A binder to this site on a putative Crp/Fnr family transcriptional regulator from Filomicrobium faced a mixed chemical problem. The strands presented hydrophobic side chains alongside a glutamate, while the adjoining loops offered charges, amides, a phenylalanine and exposed backbone. The binder, a nanobody, had to cover nonpolar surface without stranding polar groups. All structures and binding effects described here were computed, and none was measured.

Target sequence: MYFDFDHMERLGARSHSFDAGEKIFLQNEHGNVLYVVRTGRVEVITFGKVLEKVGANGIVGEIAFVDGGPRSAAALASEKTDVMVLDKDAFSAIIREDPDFALHVMRVMAERLRRLNLVGHH

Starting nanobody: QVQLVESGGGLVQSGDSLRLSCTASGRIDISYFMGWYRQAPGKRRELVADIFFDGRRFYADSVKGRFTISRDNTKDTVYLQMNSLKPEDTAVYYCNATDIVAGNEYWGKGTQVTVSS

Folding the sequences together gives this model.
């Protein structure tokens, strides 16, 4: 999955950089944006465990973005990381021109759901 | 509630060293992120160094090789050893402690570090 990040920025996505060790968001914070990783690596963490390591073209923060609830995990930059930040307006503009982006977000969510099912019943 | 108290700031000359310390009071009942941020006048607060819950240490590129973060869990204290100081390191330095599970952040009041040329 490869994105035209310059085009995303023209449609309203913002560029942002995190240094290695920076907190992107914490569990239980409210958030209304999702992040697309341009370069670097993000660790998704809950209960003191790294659930996932997310590299270029990966997505974090999609759950709270979609359902309006609090962040379900923490996200931390484990190396210098550049991201695109999408609010609802930018997301809407992007999917209007490229509906496959919405399918990509859904695919990421489906993959994460499958991992939880494989780990076990709760 | 966690309270953070910084110490060790001051006025020094370029090339000097300083050691900052930050002691947490209150309840520290899980592994917290502890780290140092700084804010120069007219600039955003930036991460300088931190220690992750698993012991990994991270440094801003501008301070790598010059600064060393360490933690003494028996005293709930984090240190920042700052060597080869430059005028660009002039800032208020803030201690941060973060409970990543509860989503709570705590900040110290800051300690001024001024590096003259």
């Amino acid at each position: 999955m490869y994105f035209d990040f310059d085009h995303m920025e023209r449609l309203g996505a913002r560029s942002h950089s995190f240094d290695a060790g920076e907190k992107i968001f914490l569990q239980n914070e409210h958030g209304n944006v999702l992040y697309v990783v341009r370069t670097g690596r993000v660790e998704v963490i809950t209960f003191g465990k790294v659930l996932e390591k997310v590299g270029a073209n990966g997505i974090v923060g999609e759950i709270a973005f979609v359902d309006g609830g609090p962040r379900s995990a923490a996200a931390l930059a484990s190396e210098k990381t550049d991201v695109m930040v999408l609010d609802k307006d930018a997301f809407s503009a992007i999917i209007r021109e490229d509906p496959d982006f919405a399918l990509h977000v859904m695919r990421v969510m489906a993959e994460r759901l499958r991992r939880l099912n494989l780990v076990g019943h709760h | 509630q966690v309270q953070l108290v910084e110490s060790g700031g001051g006025l020094v000359q370029s090339g000097d060293s300083l050691r900052l310390s930050c002691t947490a009071s209150g309840r520290i009942d899980i592994s917290y992120f502890m780290g140092w941020y700084r804010q120069a006048p007219g600039k955003r607060r930036e991460l300088v160094a931190d220690i992750f819950f698993d012991g990994r240490r991270f440094y801003a590129d501008s301070v790598k090789g010059r600064f060393t973060i360490s933690r003494d869990n028996t005293k709930d204290t984090v240190y920042l050893q700052m060597n080869s100081l430059k005028p660009e390191d002039t800032a208020v330095y803030y201690c941060n402690a973060t409970d990543i599970v509860a989503g709570n952040e705590y900040w110290g009041k800051g300690t001024q570090v001024t590096v003259s040329s």

Numbering runs sequentially along each chain rather than following an antibody scheme. All mutations were in the nanobody, and target residues are labelled as such. Each mutant was made from, and compared with, the working design, the best obtained up to that point.

## Positions 52 and 101

The mutant carrying F52→L and V101→T showed improved predicted binding. In CDR2, the smaller leucine gave up target G21 but stayed against target L76. In CDR3, threonine retained valine's packing on target F47 and its backbone hydrogen bond to target N28, while bringing a hydroxyl near these loops. Neither mutation could be credited alone, and both entered the working design.

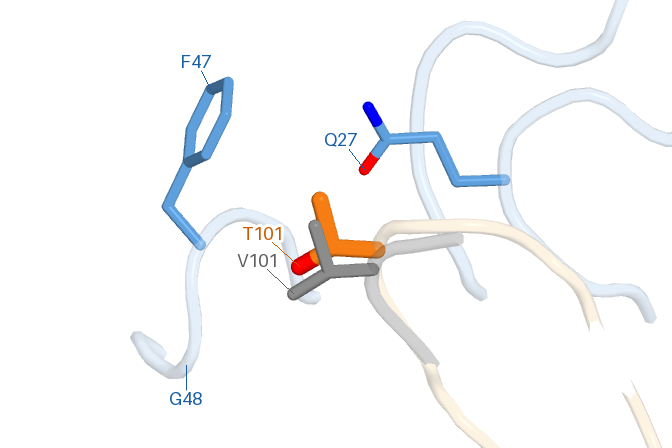
V101→T beside target Q27, F47 and G48, with the old side chain gray, the new one orange and target residues blue. The close-ups each come from a single predicted structure, whose polar contacts are dashed; the description keeps to bonds found in a majority of the models.

## Positions 33, 52 and 58

F33→L, L52→V and F58→K yielded a binder predicted to grip the target far less firmly, with no reliable placement. Previously, F33 in CDR1 and L52 had both covered target L76, and F58 in CDR2 had rested on target A20, G21 and S78. Shrinking two side chains while charging the third probably removed too much nonpolar contact.

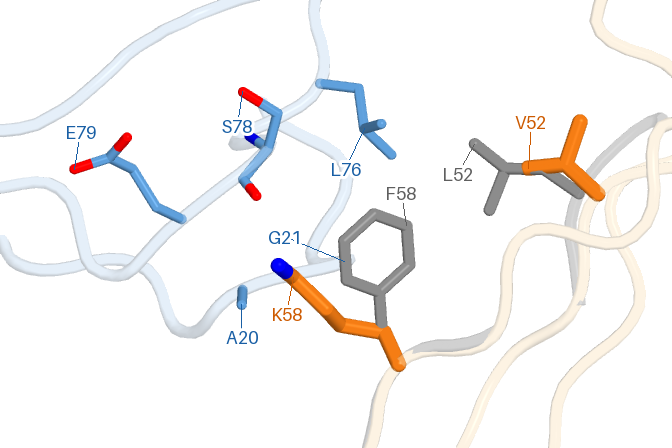
F58→K and L52→V, laid onto the earlier pose, with target A20, G21, L76, S78 and E79.

## Positions 53, 98 and 100

Predicted binding after F53→Y, T98→A and I100→L was about the same. Tyrosine in CDR2 kept target I45 and exchanged G48 for V50. In CDR3, alanine lost threonine's hydrogen bond to target K23 but preserved its packing, while residue 100 left target I45 and A74 and merely grazed Q27. The working design was retained.

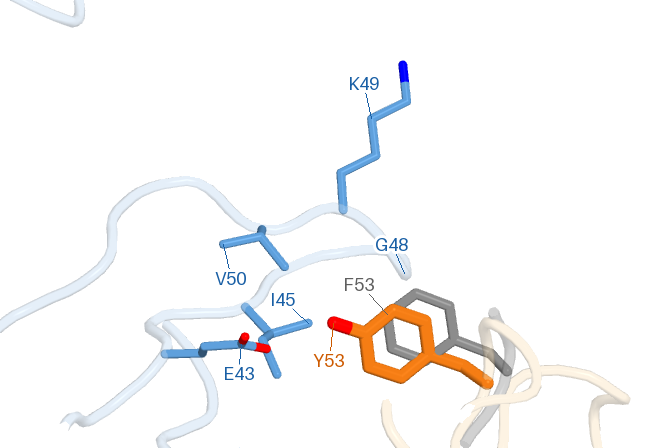
F53→Y with target E43, I45, G48, K49 and V50.

## Positions 58, 98 and 103

Against the target, the F58→V, T98→I and G103→Q mutant was predicted to perform far worse than the working design. Its placement was too uncertain to assign contacts. Valine may have been unable to cover target A20, G21 and S78 as the ring had, and the larger CDR3 residues may have crowded target K23, L26 and Q27.

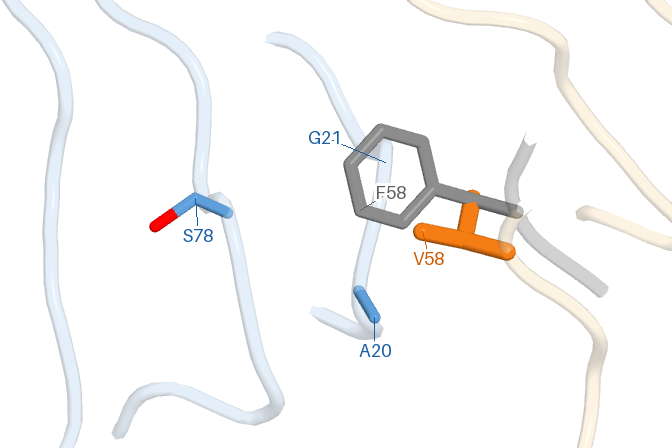
F58→V with target A20, G21 and S78.

## Positions 56, 101 and 105

Under R56→K, T101→R and E105→Q, the modelled interface became much weaker, and no dependable pose emerged. R56 in CDR2 had formed a salt bridge with target E43, and E105 in CDR3 another with target K23. Altering both while placing a long cation by target F47 plausibly upset the charge pairing.

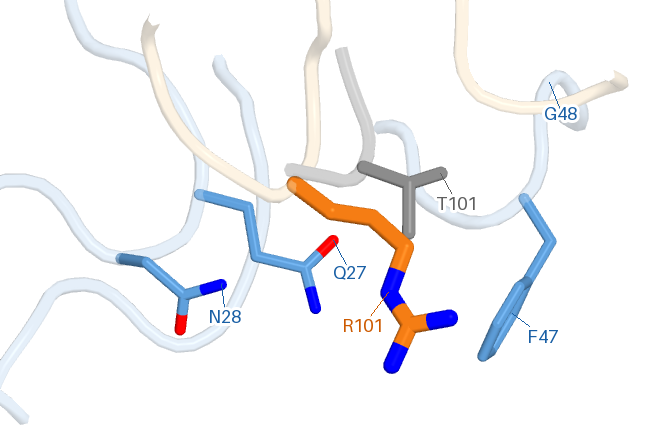
T101→R with target Q27, N28, F47 and G48.

## Positions 33, 98 and 100

F33→L, T98→A and I100→L greatly strengthened predicted binding and were carried forward. L33 released target L76 but kept K23, and A98 packed on that lysine without hydrogen bonding. L100 held target I45 and A74 and also reached K23, while the backbone bond to target N28 passed from T101 to A102.

The same CDR3 pair had brought no gain alongside F53→Y, suggesting that the smaller residue 33, or keeping F53, let it settle around the lysine's hydrocarbon stem.

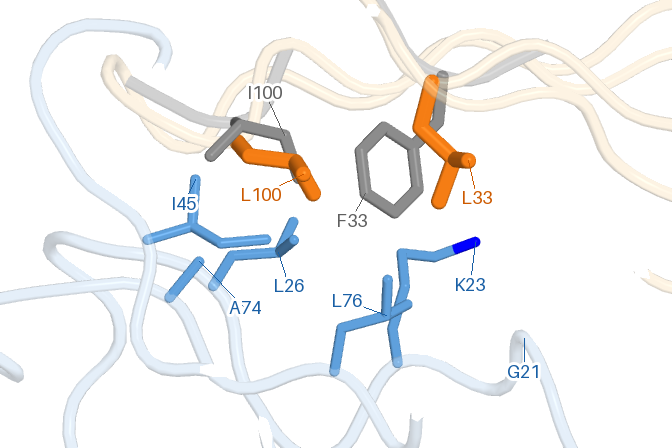
I100→L and F33→L with target G21, K23, L26, I45, A74 and L76.

## Positions 31 and 99

The S31→N and D99→N mutant was essentially unchanged in predicted binding and was not kept. In CDR1, N31 brushed target F47 as well as G48, while residue 99 in CDR3 had no persistent contact in either form. Elsewhere, F58 gained target L76 and T101 bonded to target N28, perhaps offsetting F53's loss of target I45, G48 and K49.

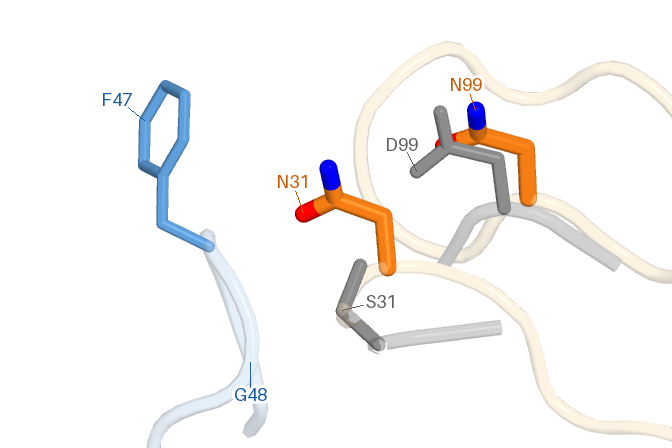
S31→N and D99→N with target F47 and G48.

## Positions 50, 52 and 103

D50→A, L52→F and G103→S gave a binder expected to hold the target much less firmly. Alanine in CDR2 nearly lost target G21, which the restored phenylalanine reached. Serine bonded to the backbone of target Q27 and packed on N28, but A102 lost its bond to that asparagine. The added contacts evidently did not compensate, and no single cause was isolated.

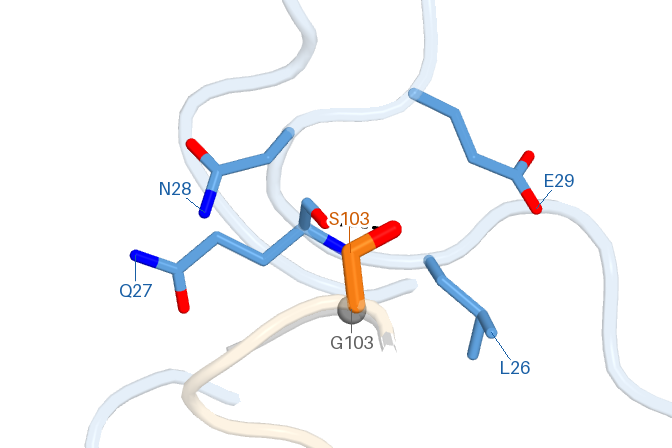
G103→S with target L26, Q27, N28 and E29.

## Positions 53, 100 and 102

Modelled binding after F53→I, L100→V and A102→D was far weaker. Isoleucine lost the ring's contacts with target I45, G48 and K49. The shorter V100 left target K23 and I45, although it gained L26 and a backbone bond to Q27. Aspartate in CDR3 forfeited the bond to target N28. Reduced nonpolar cover and an unpaired charge were both plausible costs.

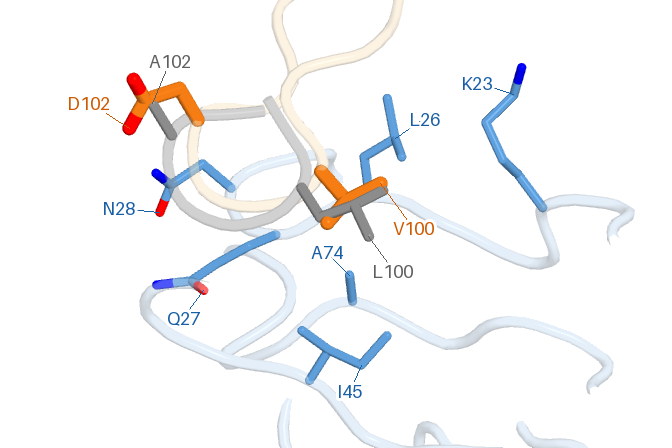
L100→V and A102→D with target K23, L26, Q27, N28, I45 and A74.

## Positions 101 and 105

The T101→I and E105→Q mutant performed worse than the working design in the prediction. T101 had hydrogen bonded to target Q27 and the backbone of target F47 and G48, whereas isoleucine, lacking a hydroxyl, only packed on F47. Neutral glutamine kept target L26 but lost the salt bridge to K23.

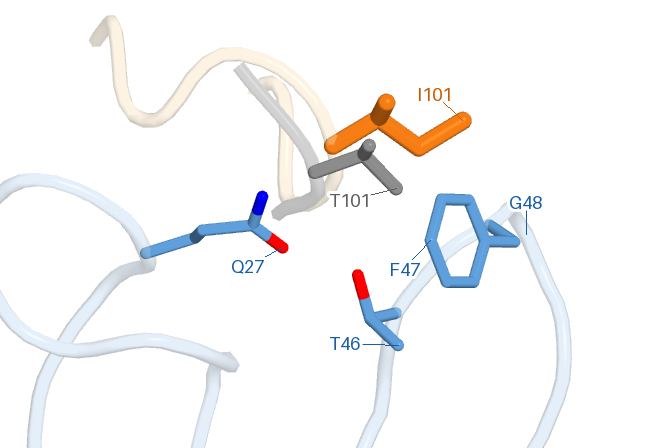
T101→I with target Q27, T46, F47 and G48.

## Positions 101 and 105 revisited

Under T101→N and E105→S, the computed interface became far weaker. Asparagine still bonded to the backbone of target F47, though not G48, and took over the bond to target N28 from A102. Serine held neither target K23 nor L26. Since residue 101 remained well engaged, losing the glutamate was the likelier cause.

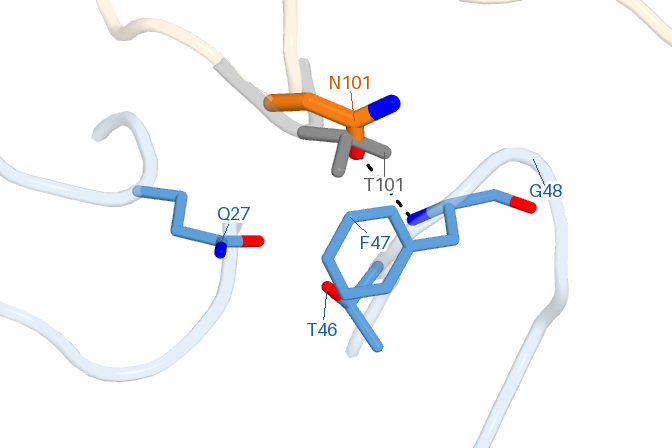
T101→N with target Q27, T46, F47 and G48.

## Positions 33, 58 and 100

L33→Y, F58→Y and L100→W weakened predicted binding. Both tyrosines preserved their predecessors' contacts. Tryptophan kept target I45 and A74 and added a backbone bond to Q27, but traded K23 for L26. The contacts did not clearly explain the decline, although larger rings may have fitted poorly around the lysine.

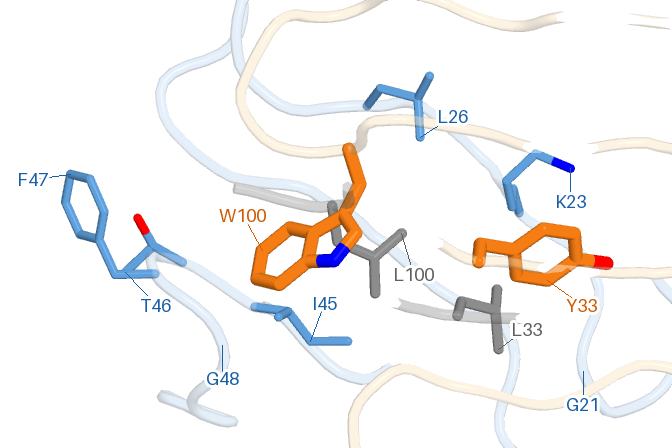
L100→W and L33→Y with target G21, K23, L26, I45, T46, F47 and G48.

## Positions 56 and 105

In the R56→W and E105→Q mutant, predicted binding was severely impaired. Tryptophan lay against target E43 and V50 without a complementary charge, and glutamine scarcely reached target K23. The nanobody shifted, separating L33, D50 and L52 from target K23, G21 and L76, respectively. The two salt bridges had probably helped fix its orientation.

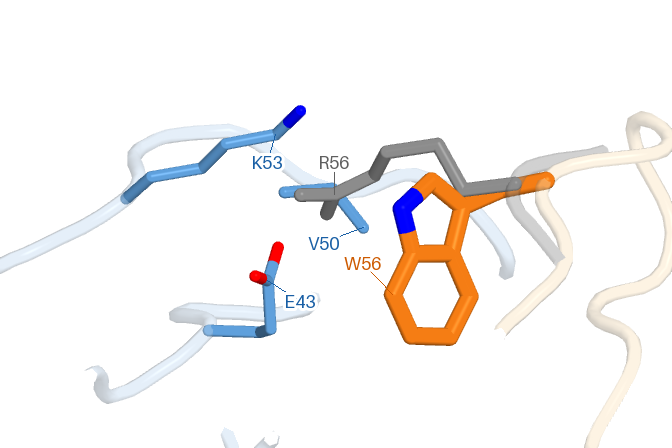
R56→W with target E43, V50 and K53, the old binder laid onto the new pose.

## Positions 33 and 101

L33→F and T101→I produced a binder predicted to grip less firmly. Phenylalanine still met target K23, but L100 lost target I45, consistent with crowding by the ring. Isoleucine packed on target F47 and bonded through its backbone to N28, yet again surrendered the bonds to the backbone of target F47 and G48.

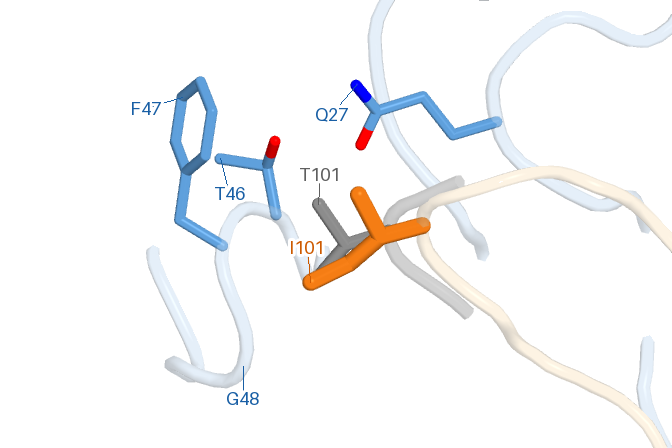
T101→I with target Q27, T46, F47 and G48.

## Positions 31, 57 and 99

Predicted binding after S31→N, R57→A and D99→N was stronger, and all three were adopted. N31 and N99 made only glancing target contacts. Elsewhere, F53 disengaged, while I30, F58 and T101 gained target G48, L76 and N28, respectively. The two asparagines alone had made no appreciable difference, which implicated R57→A in this background. Because this CDR2 position had no lasting target contact, the effect was presumably indirect, perhaps through charge or loop conformation.

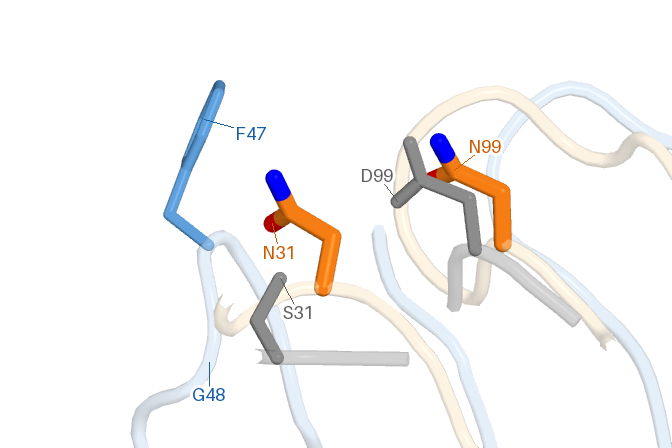
S31→N and D99→N with target F47 and G48.

## Positions 98 and 101

The A98→T and T101→V mutant was predicted to perform worse than the working design. Threonine added packing on target L26 without regaining its hydrogen bond to K23. Valine, similar in shape to threonine but without the hydroxyl, kept the backbone bond to target N28 and met Q27, but lost both the bond to and the packing on target F47. Both mutations were discarded.

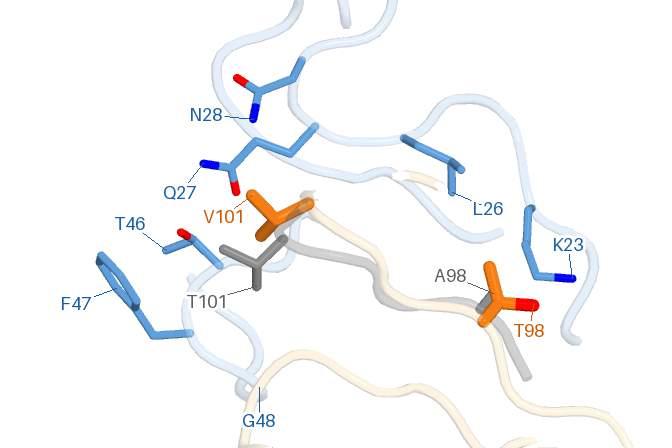
T101→V and A98→T with target K23, L26, Q27, N28, T46, F47 and G48.

## The resulting design and the site's preferences

The best design combined S31→N, F33→L, F52→L, R57→A, T98→A, D99→N, I100→L and V101→T. Its modelled interface was confident, and its predicted binding far exceeded that of the starting nanobody.

Final sequence: QVQLVESGGGLVQSGDSLRLSCTASGRIDINYLMGWYRQAPGKRRELVADILFDGRAFYADSVKGRFTISRDNTKDTVYLQMNSLKPEDTAVYYCNAANLTAGNEYWGKGTQVTVSS

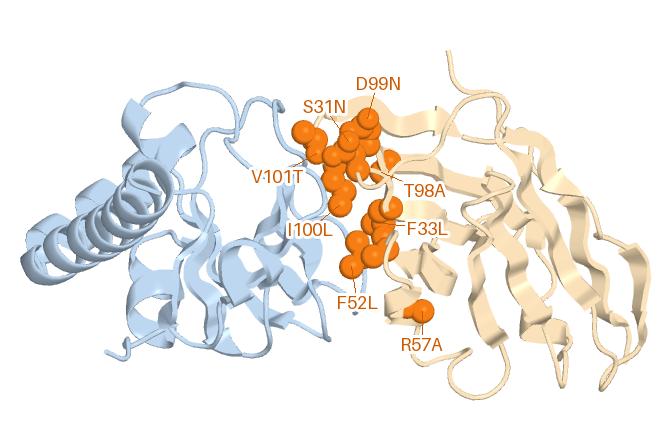
The final complex, with the target pale blue, the binder pale orange and side chains differing from the start as orange spheres.

The predictions favored an interface centred on target K23, with hydrogen bonds from framework Y37 and CDR3 N96, a salt bridge from E105, and compact nonpolar packing from L33 and A98. A second charge pair joined R56 to target E43. Leucines at 52 and 100 suited target L76 and the I45/A74 patch, respectively, while an aromatic ring at 58, with L47 and D50, covered the region around target G21. Threonine at 101 offered a small polar side chain to the backbone of target F47, and the CDR3 backbone paired with target Q27 and N28.

The predictions disfavored mutants that removed the charge at 105, replaced R56, lost the ring at 58, shortened L52 or L100, restored a ring at 33, or substituted T101. Because these mutations were tested in combination, each individual preference remained an inference.